Interviewer: What surface does this minibinder cover on its target, a response regulator receiver from Salinispora tropica?

The target sequence: MAPVTIRVLIAHDQDVVRRGVRRILESQADMEVVGEAADGVAALDLAGQLRPDVLLVDIRVPKTDGREVTAGLAGRAHPIRYAWL

The starting binder: PPSSILILNLSAYTGQSEPYLELLAAIKKADDSEETKKALEDELVEVLAPLMQPYIEKMREFAAKARAEEANN

Structure prediction before any mutation:
Amino acid sequence: MAPVTIRVLIAHDQDVVRRGVRRILESQADMEVVGEAADGVAALDLAGQLRPDVLLVDIRVPKTDGREVTAGLAGRAHPIRYAWL
Amino acid sequence: PPSSILILNLSAYTGQSEPYLELLAAIKKADDSEETKKALEDELVEVLAPLMQPYIEKMREFAAKARAEEANN
């Protein structure tokens, strides 16, 4: 069986940062970057479309309130469970 | 049945890294030349790679746990 690949979606407003994060993650044999988003709205949309294992965000998404992200994920036609760190 | 997504906030604790914050500031001021962007990207990778290692381990732990739960269905 093929190794399990962890599918990651990157969300950050700076393209240079997304490029660097992608290089770091793709240097790991068990990880694949499946998409990139420049803001929280795009991130939620792509998360629903791509169904990644991990959404890696930088903090221009609501910093103290994950309710908007949570509501977006929960309100889609195919709800996505999530864990927040 | 829905799958779980792990959401990780890159800036929660990397925001305490002075070298990382200095690079972010430089990236925001940089011109759009590919040469400048590539140079900043290279520096960023050096600073960010060690900061991301605990996050990478959390991603692996989460993925392993999720796969175990799916196998138990």

Designer: It covers two strand edges and a neighbouring helix, a largely hydrophobic surface with charged borders. A binder strand pairs with both edges, while a long binder helix lies along the target helix. All structures and binding effects here are computed, not measured.

Interviewer: Binder Leu6 and Ile7 pair with the target strands, Tyr20 grazes the surface, and Arg60 bonds to target Gln28 and Asp30. Can Leu6Asn, Ile7Met, Tyr20Val and Arg60Ser together be regarded as beneficial?

Designer: No, they are predicted to be detrimental, so the starting binder remains our reference. Met7 reaches more target residues, but Asn6 loses packing against target Val54 and Ala83, and Ser60 loses both polar links. Those losses may outweigh the gain.

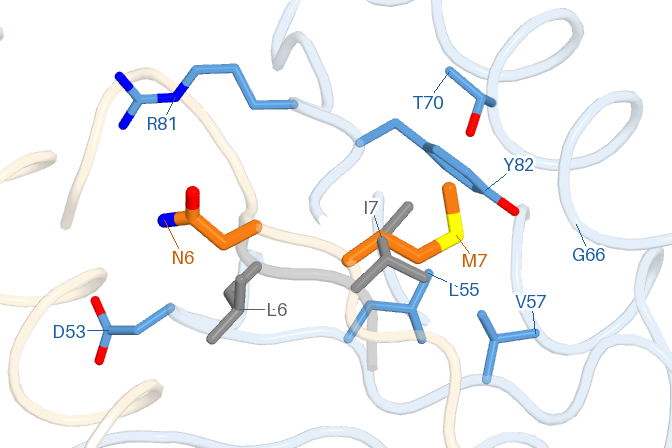
Ile7Met and Leu6Asn near target Asp53, Leu55 and Tyr82, with old side chains gray, new ones orange and target residues blue. Each close-up shows one of several predicted models, with close polar atoms joined by dashes; the discussion ignores those that don't recur across predictions.

Interviewer: Binder Leu6 touches target Val54, Glu41 pairs with target Arg19 and Arg23, and Leu44 and Ala49 meet target Val17 and Ile24 respectively. Would you expect Leu6Tyr, Glu41Leu, Leu44Tyr and Ala49Leu to loosen the hold?

Designer: No, the modelled hold is about unchanged. Tyr6 keeps the backbone pairing, and Leu41 rests against both arginines without salt bridges. Added packing may compensate. Neutral mutants are not carried forward.

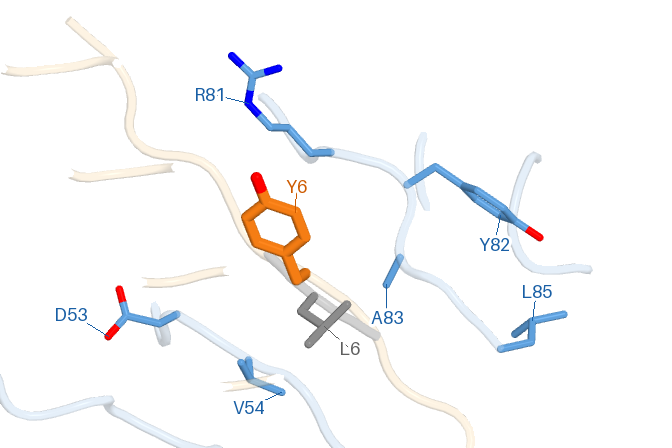
Leu6Tyr beside target Asp53, Arg81 and Ala83.

Interviewer: Binder Tyr13 has no lasting target contact. Characterise the effect of Tyr13Lys.

Designer: Favourable: predicted binding improves, and this mutant becomes the reference. Lys13 has no lasting contact either. Binder Asn9 now meets target Val57, and binder Tyr20 hydrogen-bonds to target His12, so the benefit may be indirect.

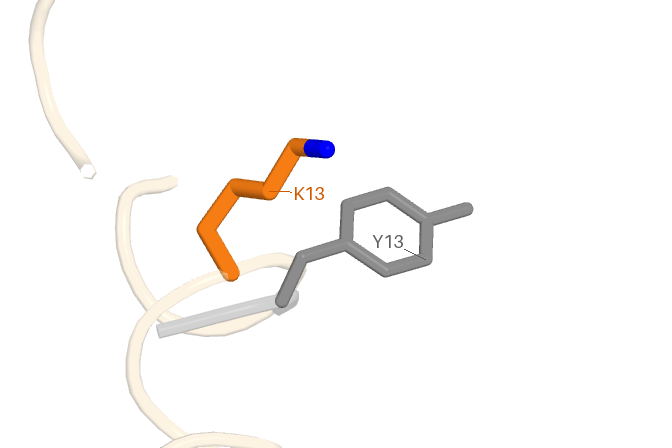
Tyr13Lys, with no target residue near enough to draw.

Interviewer: Binder Asn9 touches target Val57 and bonds to the backbone of target Ile59. Is Asn9Asp likely to gain or lose affinity?

Designer: Likely neither; predicted affinity holds. Asp9 stays against Ile59 without the hydrogen bond, suggesting that bond is dispensable.

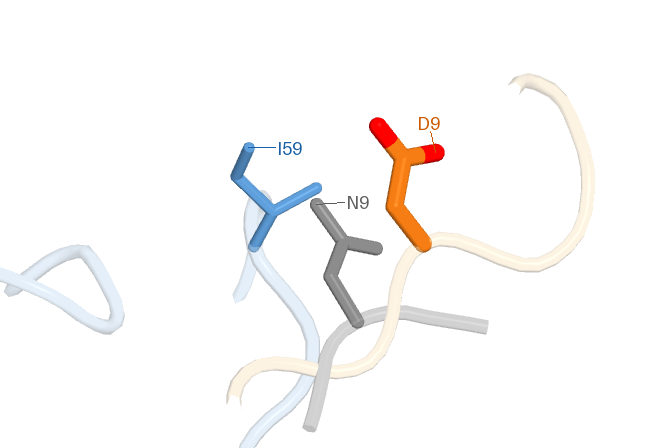
Asn9Asp beside target Ile59, with the old binder laid onto the new pose.

Interviewer: Binder Ser4, in the loop before the strand, lies against target Arg81. Say we introduce Ser4Pro. Gain, loss, or no real change?

Designer: No real change is predicted. Proline also touches target Tyr82, apparently to little benefit.

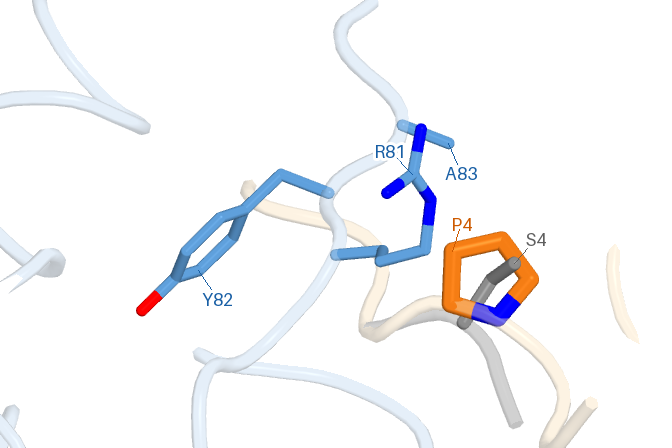
Ser4Pro near target Arg81, Tyr82 and Ala83.

Interviewer: Binder Ser3 bonds to target Arg51 and Arg81, and Leu10 to target Val57. Lys37 pairs with target Asp15, and Arg67 touches target Val4. Do Ser3Phe, Leu10Tyr, Lys37Gln and Arg67Glu make the association less stable?

Designer: Yes, the modelled association is less stable. Glu67 still touches Val4, but those hydrogen bonds and the salt bridge disappear. Fraying at both ends of the binder strand may contribute.

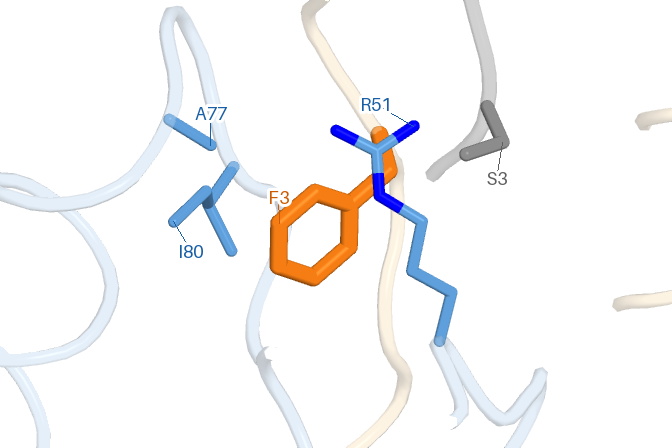
Ser3Phe near target Arg51, Ala77 and Ile80.

Interviewer: Binder Phe62, on the long helix, only brushes target Asp53 and Ala83. Can Phe62Leu be considered beneficial?

Designer: No, the prediction is detrimental. Leu62 still brushes Ala83, and nearby binder Met59 loses target Ile6, but the contacts offer no clear explanation.

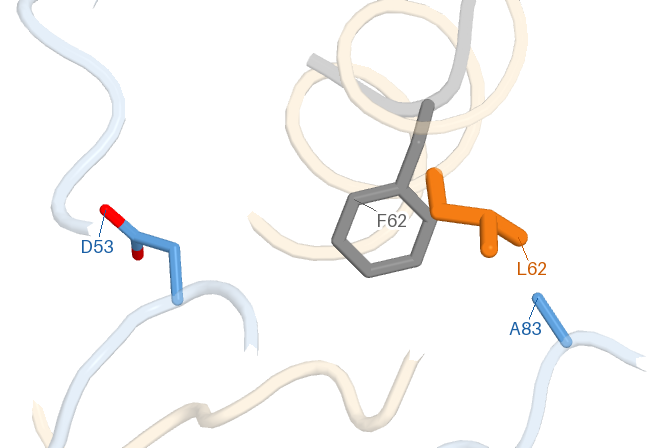
Phe62Leu near target Asp53 and Ala83.

Interviewer: Binder Lys37 and Asp42 form salt bridges with target Asp15 and Arg23, while Val45 and Leu48 cover target Ile24. Would Lys37Leu, Asp42Asn, Val45Ser and Leu48Tyr loosen the hold?

Designer: Yes, the predicted hold loosens greatly. Both bridges vanish, Ser45 hardly reaches the target helix, and Tyr48 finds no steady partner. Losing charge pairing and hydrophobic cover together probably explains it.

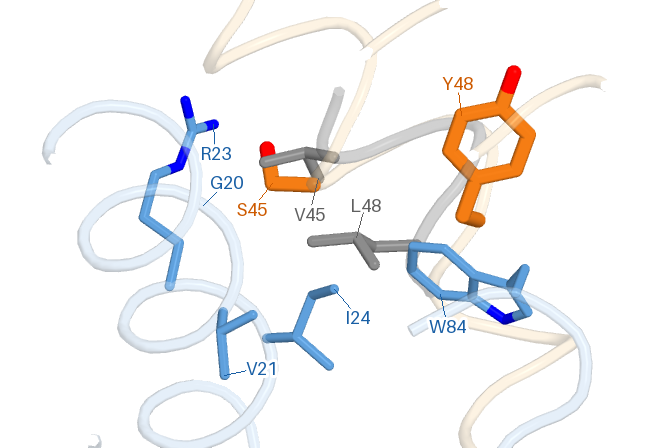
Val45Ser and Leu48Tyr near target Gly20, Arg23 and Ile24.

Interviewer: Binder Lys38 sits near target Arg23, another positive charge. How would you characterise Lys38Glu?

Designer: Neutral: computed binding is essentially unaltered. The like-charge pairing goes, but Glu38 gains no partner, suggesting a peripheral position.

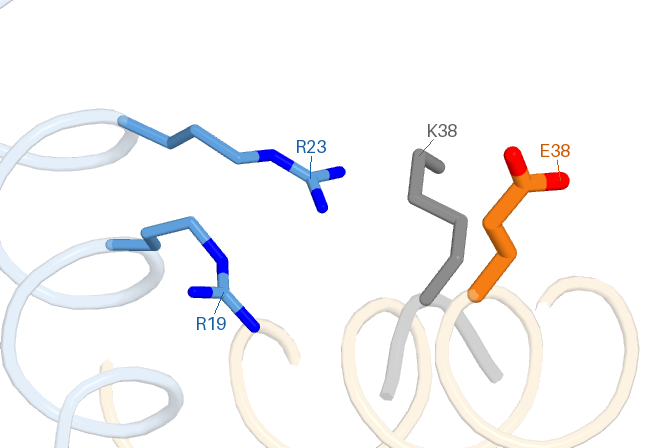
Lys38Glu near target Arg19 and Arg23.

Interviewer: Return to binder Ser4, against target Arg81. Assess whether Ser4Asp gains or loses affinity.

Designer: Neither, by the prediction. Asp4 forms a salt bridge with Arg81, perhaps offset by the cost of shedding water from the charges.

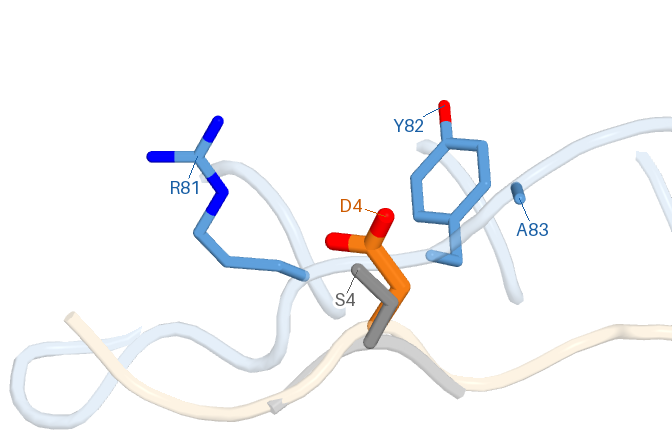
Ser4Asp beside target Arg81, Tyr82 and Ala83.

Interviewer: Binder Leu6 contacts target Val54, Ala83 and Leu85, Val45 covers target Gly20, and Asp42 and Arg60 pair with target Arg23 and Asp30. Say we combine Leu6Phe, Asp42Gly, Val45Leu and Arg60Val. Gain, loss, or no change?

Designer: A large predicted loss. Leu45 keeps its contacts and Phe6 its backbone bonds, but the packing at position 6 and both salt bridges go. Glycine may also weaken the helix. No single mutation can be blamed.

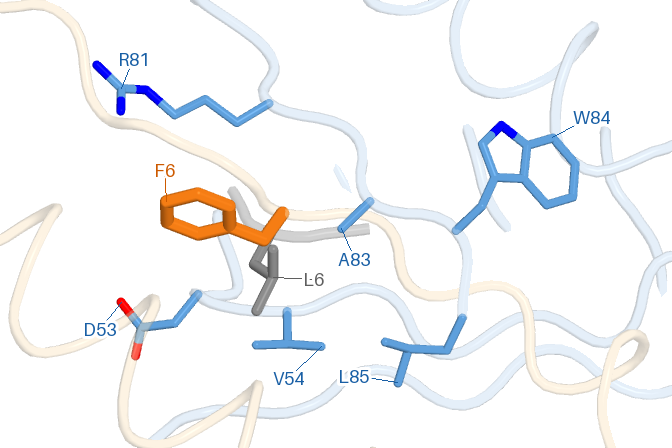
Leu6Phe among target Val54, Ala83 and Leu85.

Interviewer: Binder Ser3 and Ser4 contact target Arg81, Ile7 lies against target Leu55, Leu73, Tyr82 and Trp84, and Phe62 grazes target Ala83. Do Ser3Pro, Ser4Pro, Ile7Val and Phe62Asn destabilise the association?

Designer: No, it is predicted to become more stable, and all four join the reference. Pro3 loses serine's hydrogen bonds and Asn62 has no steady contact. However, Pro4 spans target Arg81 to Ala83, and Val7 gives up Leu73 while adding a backbone bond to target Leu85. A stiffer loop and better strand pairing may help, though Ser4Pro alone is neutral.

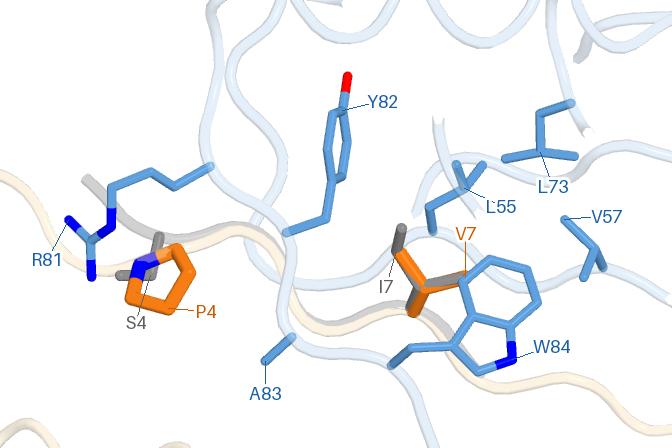
Ile7Val and Ser4Pro near target Leu55, Tyr82 and Trp84.

Interviewer: Binder Lys38 still neighbours target Arg23. Can Lys38Gln be regarded as beneficial?

Designer: No, it is inconsequential in the model. Gln38 hydrogen-bonds to target Arg19, but as with glutamate, this position seems to matter little.

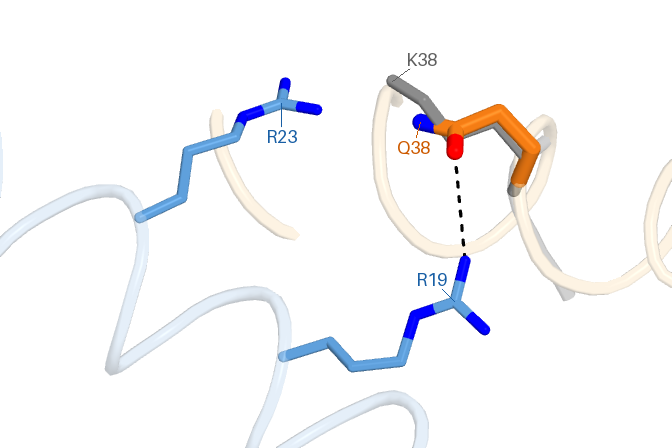
Lys38Gln near target Arg19 and Arg23.

Interviewer: Binder Ile56, on the long helix, rests against target Gln28 and Met31. Would you expect Ile56Phe to loosen the hold?

Designer: Yes, the computed hold loosens. The ring additionally reaches target Ile24 and Leu25, yet binder Ile5 loses target Val54 and the preceding loop changes contacts. The extra bulk may disturb how the strand sits.

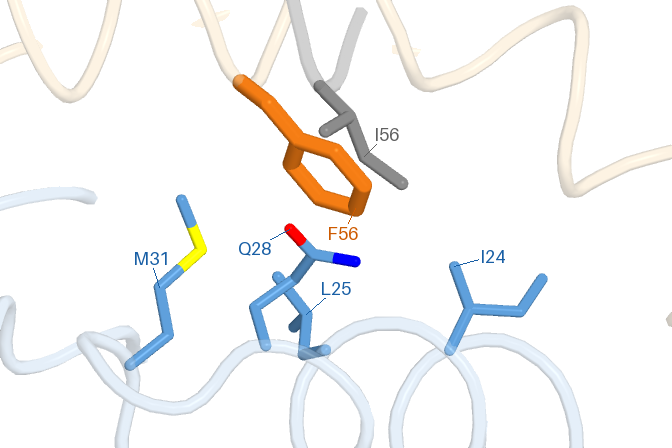
Ile56Phe among target Ile24, Leu25, Gln28 and Met31.

Interviewer: Binder Leu8 pairs with target Leu55 and Val57, while Pro4, Leu44 and Ala63 touch target Tyr82, Val17 and Ile6 respectively. Characterise Pro4Gly, Leu8Lys, Leu44Tyr and Ala63Pro together.

Designer: Strongly unfavourable: predicted binding suffers, and the pose shifts. Lys8 loses the backbone pairing, and Gly4 and Pro63 make only glancing contact. A charge in a hydrophobic site and a proline within a helix are plausible causes. Tyr44 broadens its packing and also appears in a neutral mutant, making it less suspect.

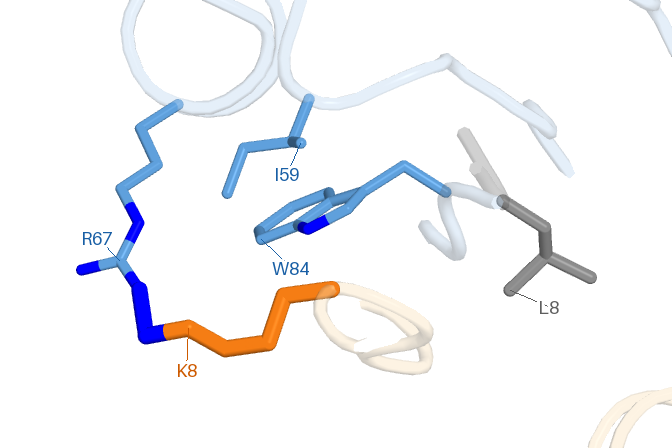
Leu8Lys near target Ile59, Arg67 and Trp84, with the old binder laid onto the new pose.

Interviewer: Binder Val7 pairs with target Ala83 and Leu85, Lys38 neighbours target Arg23, Leu40 grazes target Val16, and Leu48 covers target Ile24. Assess the affinity with Val7Trp, Lys38Gln, Leu40Met and Leu48Phe.

Designer: It is expected to fall sharply. Trp7 reaches target Val69 and Ile80 but loses the Leu85 backbone bond. Phe48 adds target Val21, while Met40 stays marginal. Since Lys38Gln alone is neutral, the bulky rings are reasonable suspects.

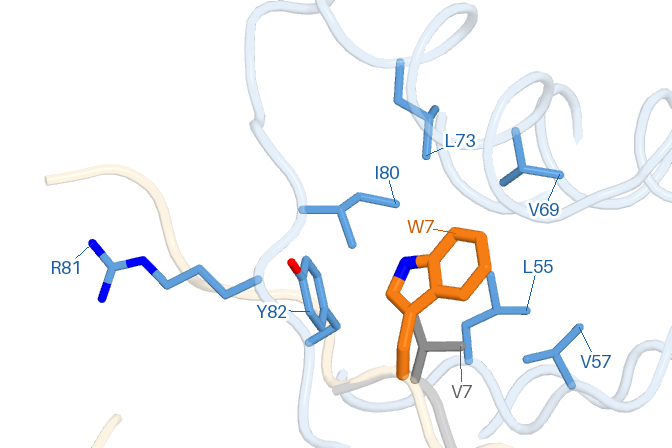
Val7Trp among target Leu55, Val69, Ile80 and Tyr82.

Interviewer: Which design comes out best overall?

Designer: The predictions favour the mutant carrying Ser3Pro, Ser4Pro, Ile7Val, Tyr13Lys and Phe62Asn. It ranks above the start, with a confidently modelled interface.

Its sequence: PPPPILVLNLSAKTGQSEPYLELLAAIKKADDSEETKKALEDELVEVLAPLMQPYIEKMRENAAKARAEEANN

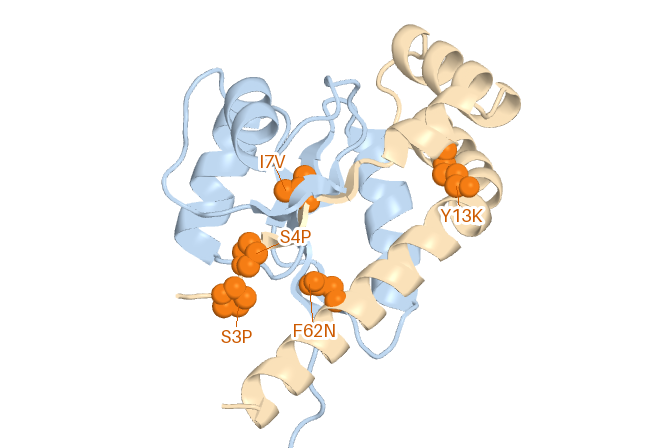
The whole final complex, target pale blue and binder pale orange, with side chains that differ from the start as orange spheres.

Interviewer: What does this target want from a binder?

Designer: The predictions favour an aliphatic strand, binder Ile5, Leu6, Val7 and Leu8, with backbone bonds to both target edges. They also favour a hydrophobic helix face, binder Leu44, Val45, Leu48, Met52, Ile56 and Met59, over target Val17, Ile24, Leu25 and Met31. Around it, binder Lys37 and Arg60 complement target Asp15 and Asp30, and binder Asp42 complements target Arg23, although their individual contributions are not isolated.

They disfavour combinations that put polar residues at binder positions 6, 8 or 45, or glycine or proline at 42 or 63. Phenylalanine at 56 and leucine at 62 each lower predicted binding, while new polar contacts at 4 and 38 bring no gain. Larger side chains often touch more of the target without improving the prediction, so preserving the strand pairing looks the better priority.